# Designing a minibinder for a Pseudomonas immunity protein

Target, an immunity protein from Pseudomonas: MSVIDEIMHNEKPEEVILFFTKNELGISLPQLDRLYNVAGWAHVGDNMGLLNLVRHMRDAGFVEFSGGGIVRGPNWREPIFMVEGKYTFD

Starting binder: SNFTPDELELIKILKKKAKKELKGNSPEEVFLMLRGEVKKFLKAKGIPVTQELLDKFSKVVQKIIKELQ

Folding the sequences together gives this model.
């Protein structure tokens, strides 16, 4: 089980989206869908659940929709589990 | 890439839904909606939902959205 898979199963879905948008380039929607396919759609259930999540986060300013993907929004913040140093990345 | 008859039917469904949904949603939102339609259709037809097929239809969905927006 990869660290990414652990994060997607263990952490709140909002924190997971913050994590995937940590990079300035964000994440493309095809890649995001691929990650959820590998992780078995933990917490969000299906594509409509994911849509509802990212809409909520866009409305709160955590993310923006851009270029077929999701990028940081003006209210973006580091995921709590990253601030706490919960995971080791090699 | 060649499409099966079932896949051609799916493309028609995706175009119809994209045309409707782009009137009130961003391209990104419509992508997620259409991705859901792809999975629903394949499951209903008994076609295995493989990552290869999903990748094929990511390109199809992106092309449909680009052409209609």
């Amino acid at each position: 089980m990869s660290v990414i898979d652990e994060i997607m199963h263990n952490e709140k879905p909002e924190e997971v989206i913050l994590f995937f948008t940590k990079n300035e380039l964000g994440i493309s929607l095809p890649q995001l869908d691929r990650l959820y396919n590998v992780a078995g759609w933990a917490h969000v259930g299906d594509n409509m659940g994911l849509l509802n999540l990212v809409r909520h986060m866009r409305d709160a300013g955590f993310v923006e929709f851009s270029g077929g993907g999701i990028v940081r929004g003006p209210n973006w913040r580091e995921p709590i589990f990253m601030v706490e140093g919960k995971y080791t990345f090699d | 890439s060649n499409f099966t008859p079932d896949e051609l039917e799916l493309i028609k469904i995706l175009k119809k839904k994209a045309k409707k949904e782009l009137k009130g949603n961003s391209p990104e939102e419509v992508f997620l909606m259409l991705r859901g339609e792809v999975k629903k259709f394949l499951k209903a037809k008994g076609i295995p939902v493989t990552q290869e097929l999903l990748d094929k239809f990511s390109k199809v969905v992106q092309k449909i959205i680009k052409e209609l927006q």

All structures and binding effects here are computed, not measured.

## Trial 1

Problem: The binder's Glu29, in helix 2, touches the target's Leu51 and Phe65 and forms salt bridges with Arg55 and Arg58. If built, would E29F outbind the parent sequence?

Solution: Probably not; it is predicted to fall far short. The ring adds contact with the target's Leu29 and Val54, but the binder shifts. Extra nonpolar contact apparently cannot replace Glu29's salt bridges.

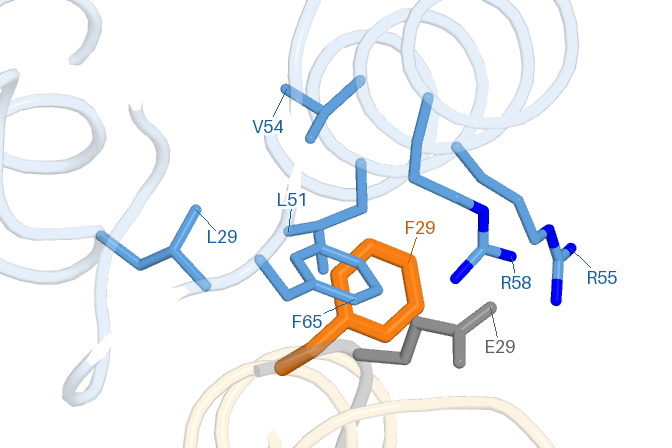
E29F (old side chain gray, new orange) near target Leu51, Arg55, Arg58 and Phe65 (blue). Dashes in these pictures mark polar contacts in a single prediction; the discussion ignores those that don't recur across predictions.

## Trial 2

Problem: The binder's Glu28, in helix 2, rests against the target's Leu29 and Phe65 and hydrogen-bonds to the Gly67 and Gly68 backbone. Would E28S improve the binder?

Solution: Probably not; the prediction is much worse. Serine keeps the Gly68 bond but seems too short to reach Gly67.

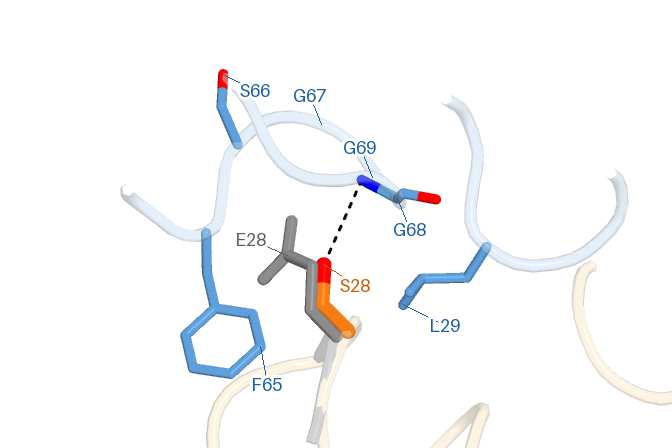
E28S near target Phe65, Gly67 and Gly68.

## Trial 3

Problem: The binder's Leu32, in helix 2, nestles against the target's Leu29, Leu50 and Leu51. What does L32A do to affinity?

Solution: Predicted affinity drops sharply, and no reliable binding position emerges. Alanine is probably too small to cover this hydrophobic patch.

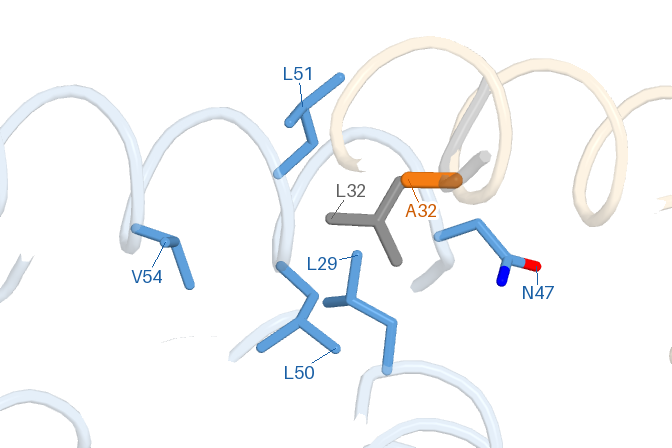
L32A near target Leu29, Leu50 and Leu51.

## Trial 4

Problem: The binder's Glu29 pairs with the target's Arg55 and Arg58. Would an E29I variant beat the parent sequence?

Solution: Probably not; its modelled binding is far poorer, and its placement is uncertain. Like phenylalanine, isoleucine offers the arginines no polar partner, which may explain the loss.

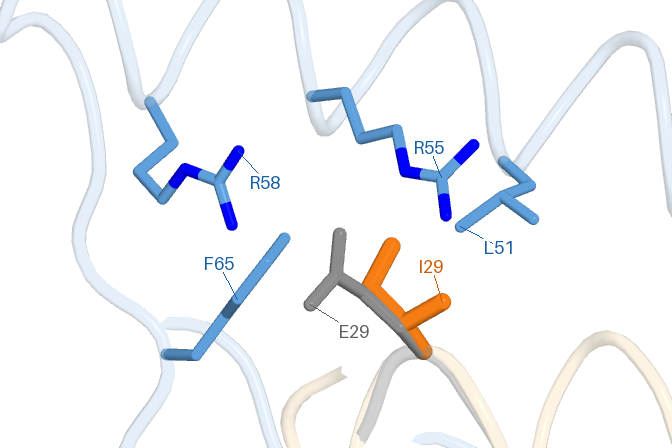
E29I overlaid on the parent's pose, near target Arg55 and Arg58.

## Trial 5

Problem: The binder's Ser58, in helix 3, touches the target's Pro30. Would S58R make the binder better?

Solution: Probably not; the computed result is much worse. Arginine still touches Pro30, but binder Arg35 and Lys39 lose contact with target Asn47 and Asn37, respectively. The bulky, charged side chain may unsettle the fit.

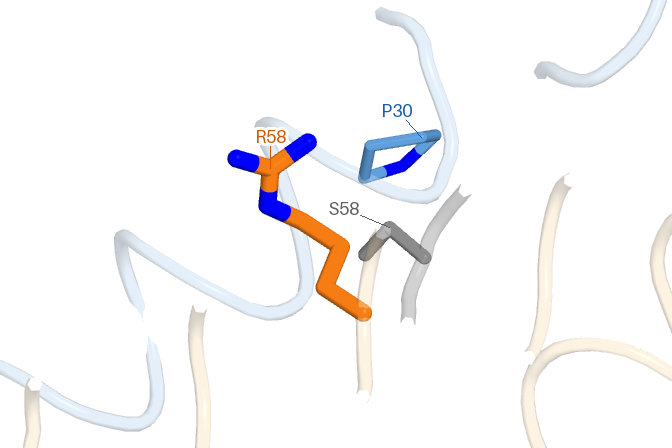
S58R near target Pro30.

## Trial 6

Problem: The binder's Phe31, in helix 2, lies against the target's Leu29 and Pro30. How does F31Y affect affinity?

Solution: It raises predicted affinity, so F31Y joins the parent sequence. The ring keeps its partners, and binder Gln62 now reaches Pro30. The hydroxyl shows no hydrogen bond to the target, so a subtly better fit is only a possible explanation.

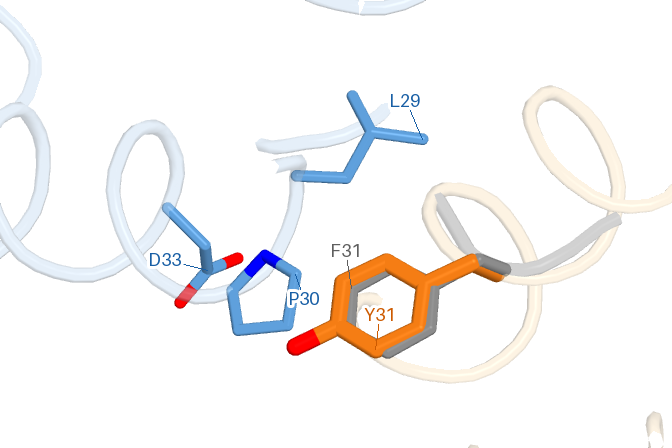
F31Y near target Leu29, Pro30 and Asp33.

## Trial 7

Problem: In the new parent, binder Glu29 still pairs with the target's Arg55 and Arg58. Would an E29S variant bind more tightly?

Solution: Probably not; it is predicted to fall short. Serine touches target Leu51 and hydrogen-bonds to Arg55, but forms no salt bridges. That remaining polar link may explain why the loss is milder than with nonpolar replacements.

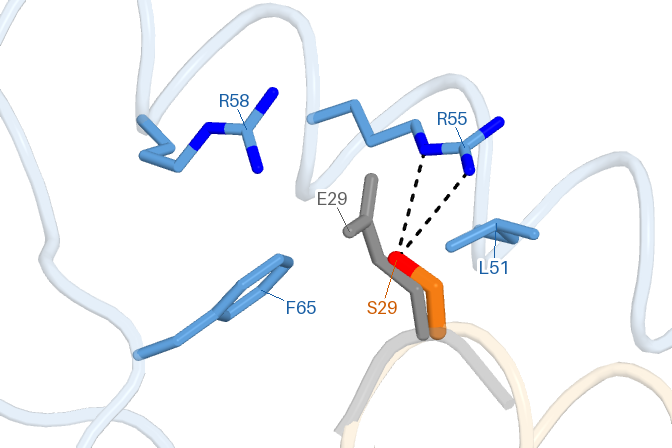
E29S near target Leu51, Arg55 and Arg58.

## Trial 8

Problem: The binder's Glu28 hydrogen-bonds to the backbone of the target's Gly67 and Gly68. Would E28I be an improvement?

Solution: Probably not; it looks far worse in the prediction. Isoleucine keeps contact with target Leu29 and Phe65, but its side chain cannot hydrogen-bond. The glycine loop seems to need a polar partner.

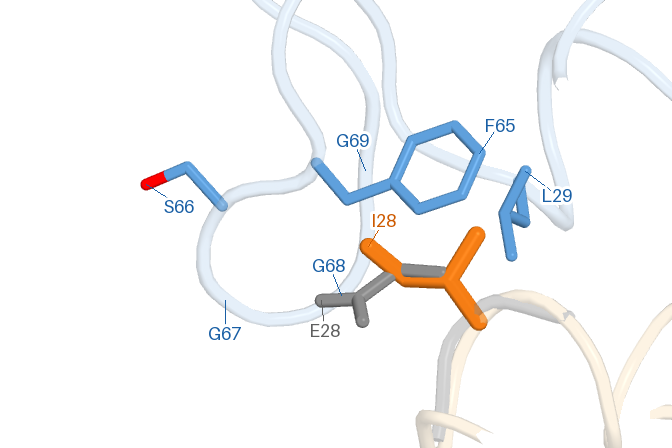
E28I near target Leu29, Phe65, Gly67 and Gly68.

## Trial 9

Problem: Binder Glu28 reaches past the target's Phe65 to Gly67 and Gly68. What does E28T do to affinity?

Solution: It greatly reduces predicted affinity. Threonine hydrogen-bonds to the target's Gly69 backbone instead. As with serine, polarity without reach appears insufficient.

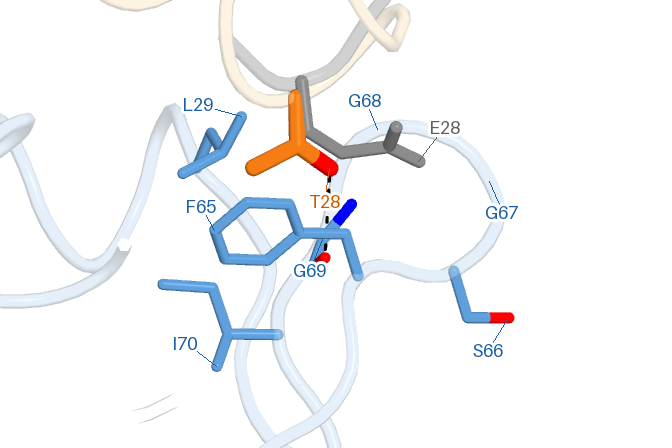
E28T near target Gly67, Gly68 and Gly69.

## Trial 10

Problem: The binder's Gln62, in helix 3, touches the target's Pro30. If built, would Q62E beat the parent sequence?

Solution: Probably not; they are predicted to be about even, and the parent stays. Glutamate only grazes Pro30, suggesting that this contact contributes little.

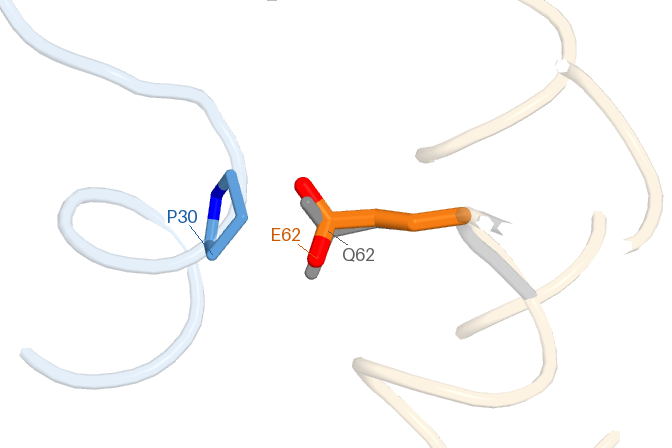
Q62E near target Pro30.

## Trial 11

Problem: The binder's Lys39, in helix 2, hydrogen-bonds to the target's Asn47. Would K39I make the binder better?

Solution: Probably not; modelled binding is much worse. Isoleucine loses the bond and only brushes target Trp41 and Asn47. A branched, nonpolar side chain may suit this largely polar area poorly.

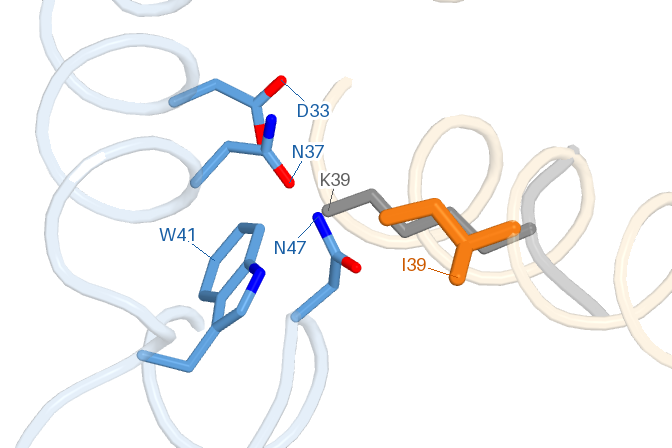
K39I near target Asp33, Asn37, Trp41 and Asn47.

## Trial 12

Problem: The binder's Ile47, in a loop, makes no lasting contact with the target. How does I47Q affect affinity?

Solution: Predicted affinity hardly changes, so the parent stays. Glutamine makes no lasting contact either, which probably explains the tolerance.

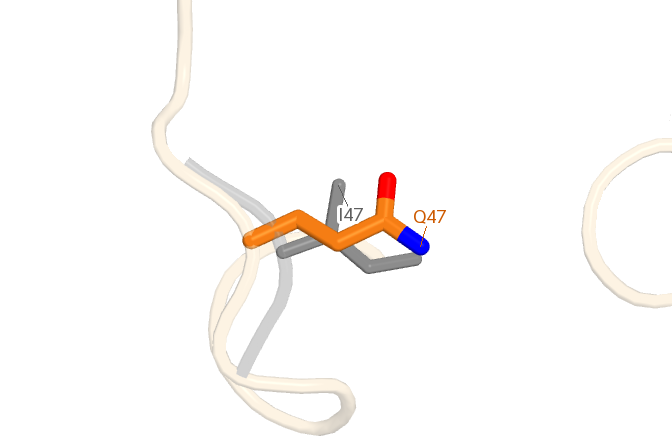
I47Q, with no target residue close enough to draw.

## Trial 13

Problem: Binder Lys39 offers a positive charge and a hydrogen bond to the target's Asn47. Would a K39E variant outbind the parent sequence?

Solution: Probably not; the prediction puts them level, and lysine stays. Glutamate only skims target Asn37, Trp41 and Asn47, while binder Tyr31 and Leu32 gain contact with Asp33. Neither the positive charge nor the bond seems essential, so isoleucine's drawback may be its shape or hydrophobicity.

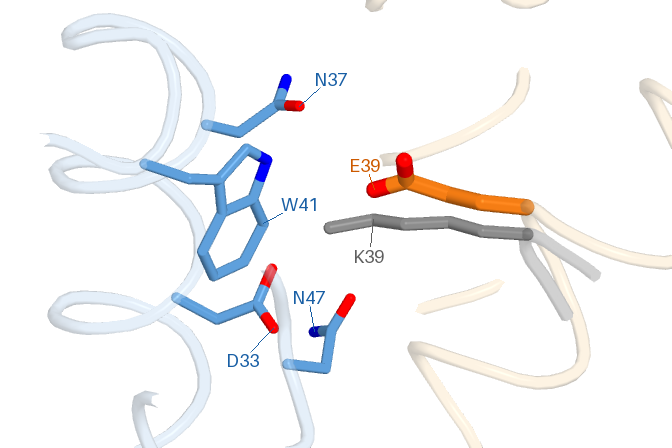
K39E near target Asn37, Trp41 and Asn47.

## Trial 14

Problem: The binder's Glu29 forms salt bridges with the target's Arg55 and Arg58. Would E29K improve the binder?

Solution: Probably not; the prediction is far worse and gives no dependable arrangement of the complex. Lysine likely turns attraction to the arginines into repulsion.

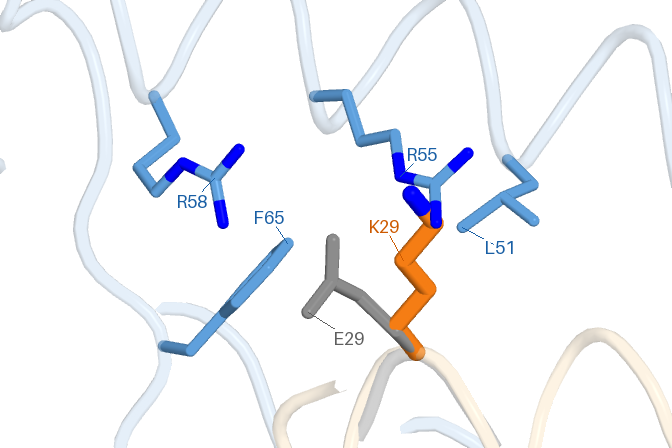
E29K overlaid on the parent's pose, near target Arg55 and Arg58.

## Trial 15

Problem: Binder Glu28 touches the target's Leu29 and Phe65 and bonds to the Gly67 and Gly68 backbone. What does E28H do to affinity?

Solution: It leaves predicted affinity about the same, and glutamate stays. Histidine keeps the Leu29 and Phe65 contacts and the Gly67 bond. Serine, isoleucine and threonine all lack that bond, so reaching Gly67 may matter more than charge.

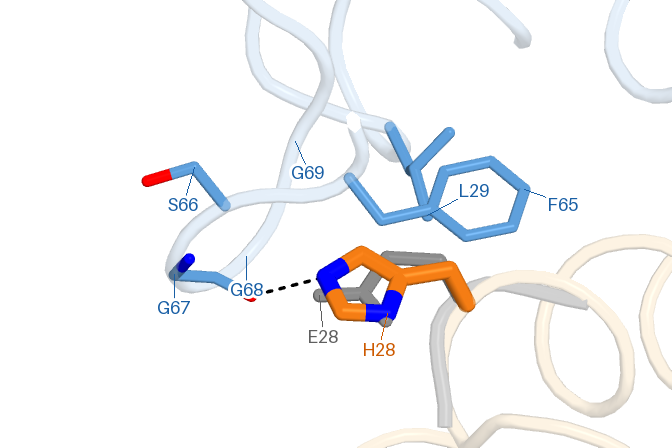
E28H near target Leu29, Phe65 and Gly67.

## Trial 16

Problem: The binder's Arg35, in helix 2, forms a salt bridge with the target's Asp33. If built, would R35M beat the parent sequence?

Solution: Most likely, yes; predicted binding improves, and R35M is carried forward. Methionine makes only slight contact with target Asp33 and Asn47, while binder Lys39 and the Leu32 backbone gain contacts with Asn47. Removing arginine may let these neighbors settle closer. However, the Leu32 contact also appears in variants that do not improve, so it cannot explain the gain alone.

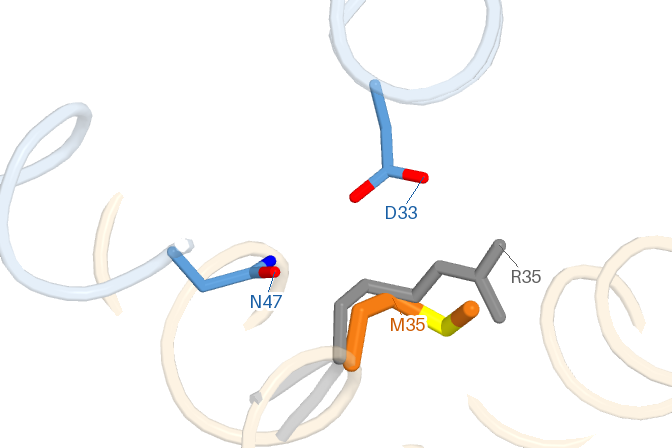
R35M near target Asp33 and Asn47.

## Trial 17

Problem: The binder's Gln51, in helix 3, touches the target's Arg34 and hydrogen-bonds to Asn37. Would Q51Y make the binder better?

Solution: Probably not; the computed result is worse. Tyrosine trades those contacts for one with target Val38, which apparently does not make up for them.

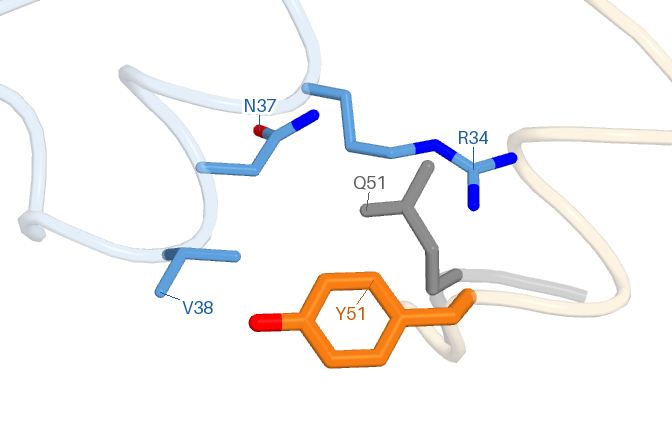
Q51Y near target Arg34, Asn37 and Val38.

## What the target wants from a binder

The best design carries F31Y+R35M. It is predicted to bind far better than the starting binder, with a confidently modelled interface.

Final sequence: SNFTPDELELIKILKKKAKKELKGNSPEEVYLMLMGEVKKFLKAKGIPVTQELLDKFSKVVQKIIKELQ

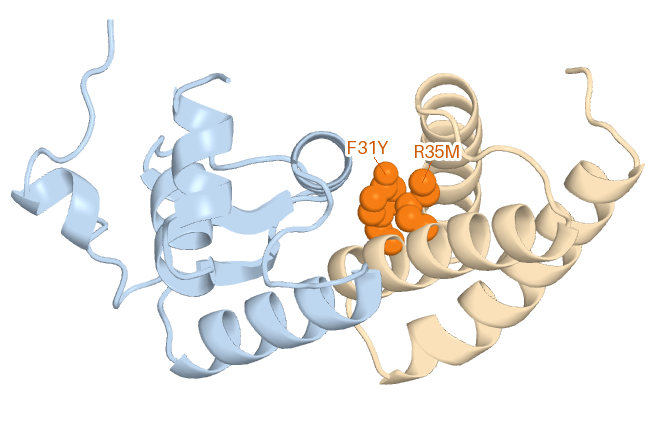
The final complex, with the target pale blue, the binder pale orange and the mutated side chains as orange spheres.

The predictions favor an interface built around the binder's helix 2. Position 32 wants a substantial hydrophobic side chain, such as leucine, against the target's Leu29, Leu50 and Leu51. Position 29 wants glutamate facing target Arg55 and Arg58; serine costs predicted affinity, and nonpolar or positive replacements cost much more. Position 28 wants a polar side chain that reaches the target's Gly67 backbone, such as glutamate or histidine, rather than a short or nonpolar one.

Nearby, the predictions prefer tyrosine to phenylalanine at binder position 31, against target Leu29 and Pro30. They prefer methionine to arginine at 35, despite the lost salt bridge. Position 39 accepts a long, charged side chain of either sign, but isoleucine is best avoided.

In the binder's helix 3, they favor glutamine over tyrosine at 51, facing target Arg34 and Asn37, and small serine over arginine at 58, beside Pro30. Binder Asp55 pairs with target Arg34 but is untested. Binder position 62 and loop position 47 each tolerate the substitution tried.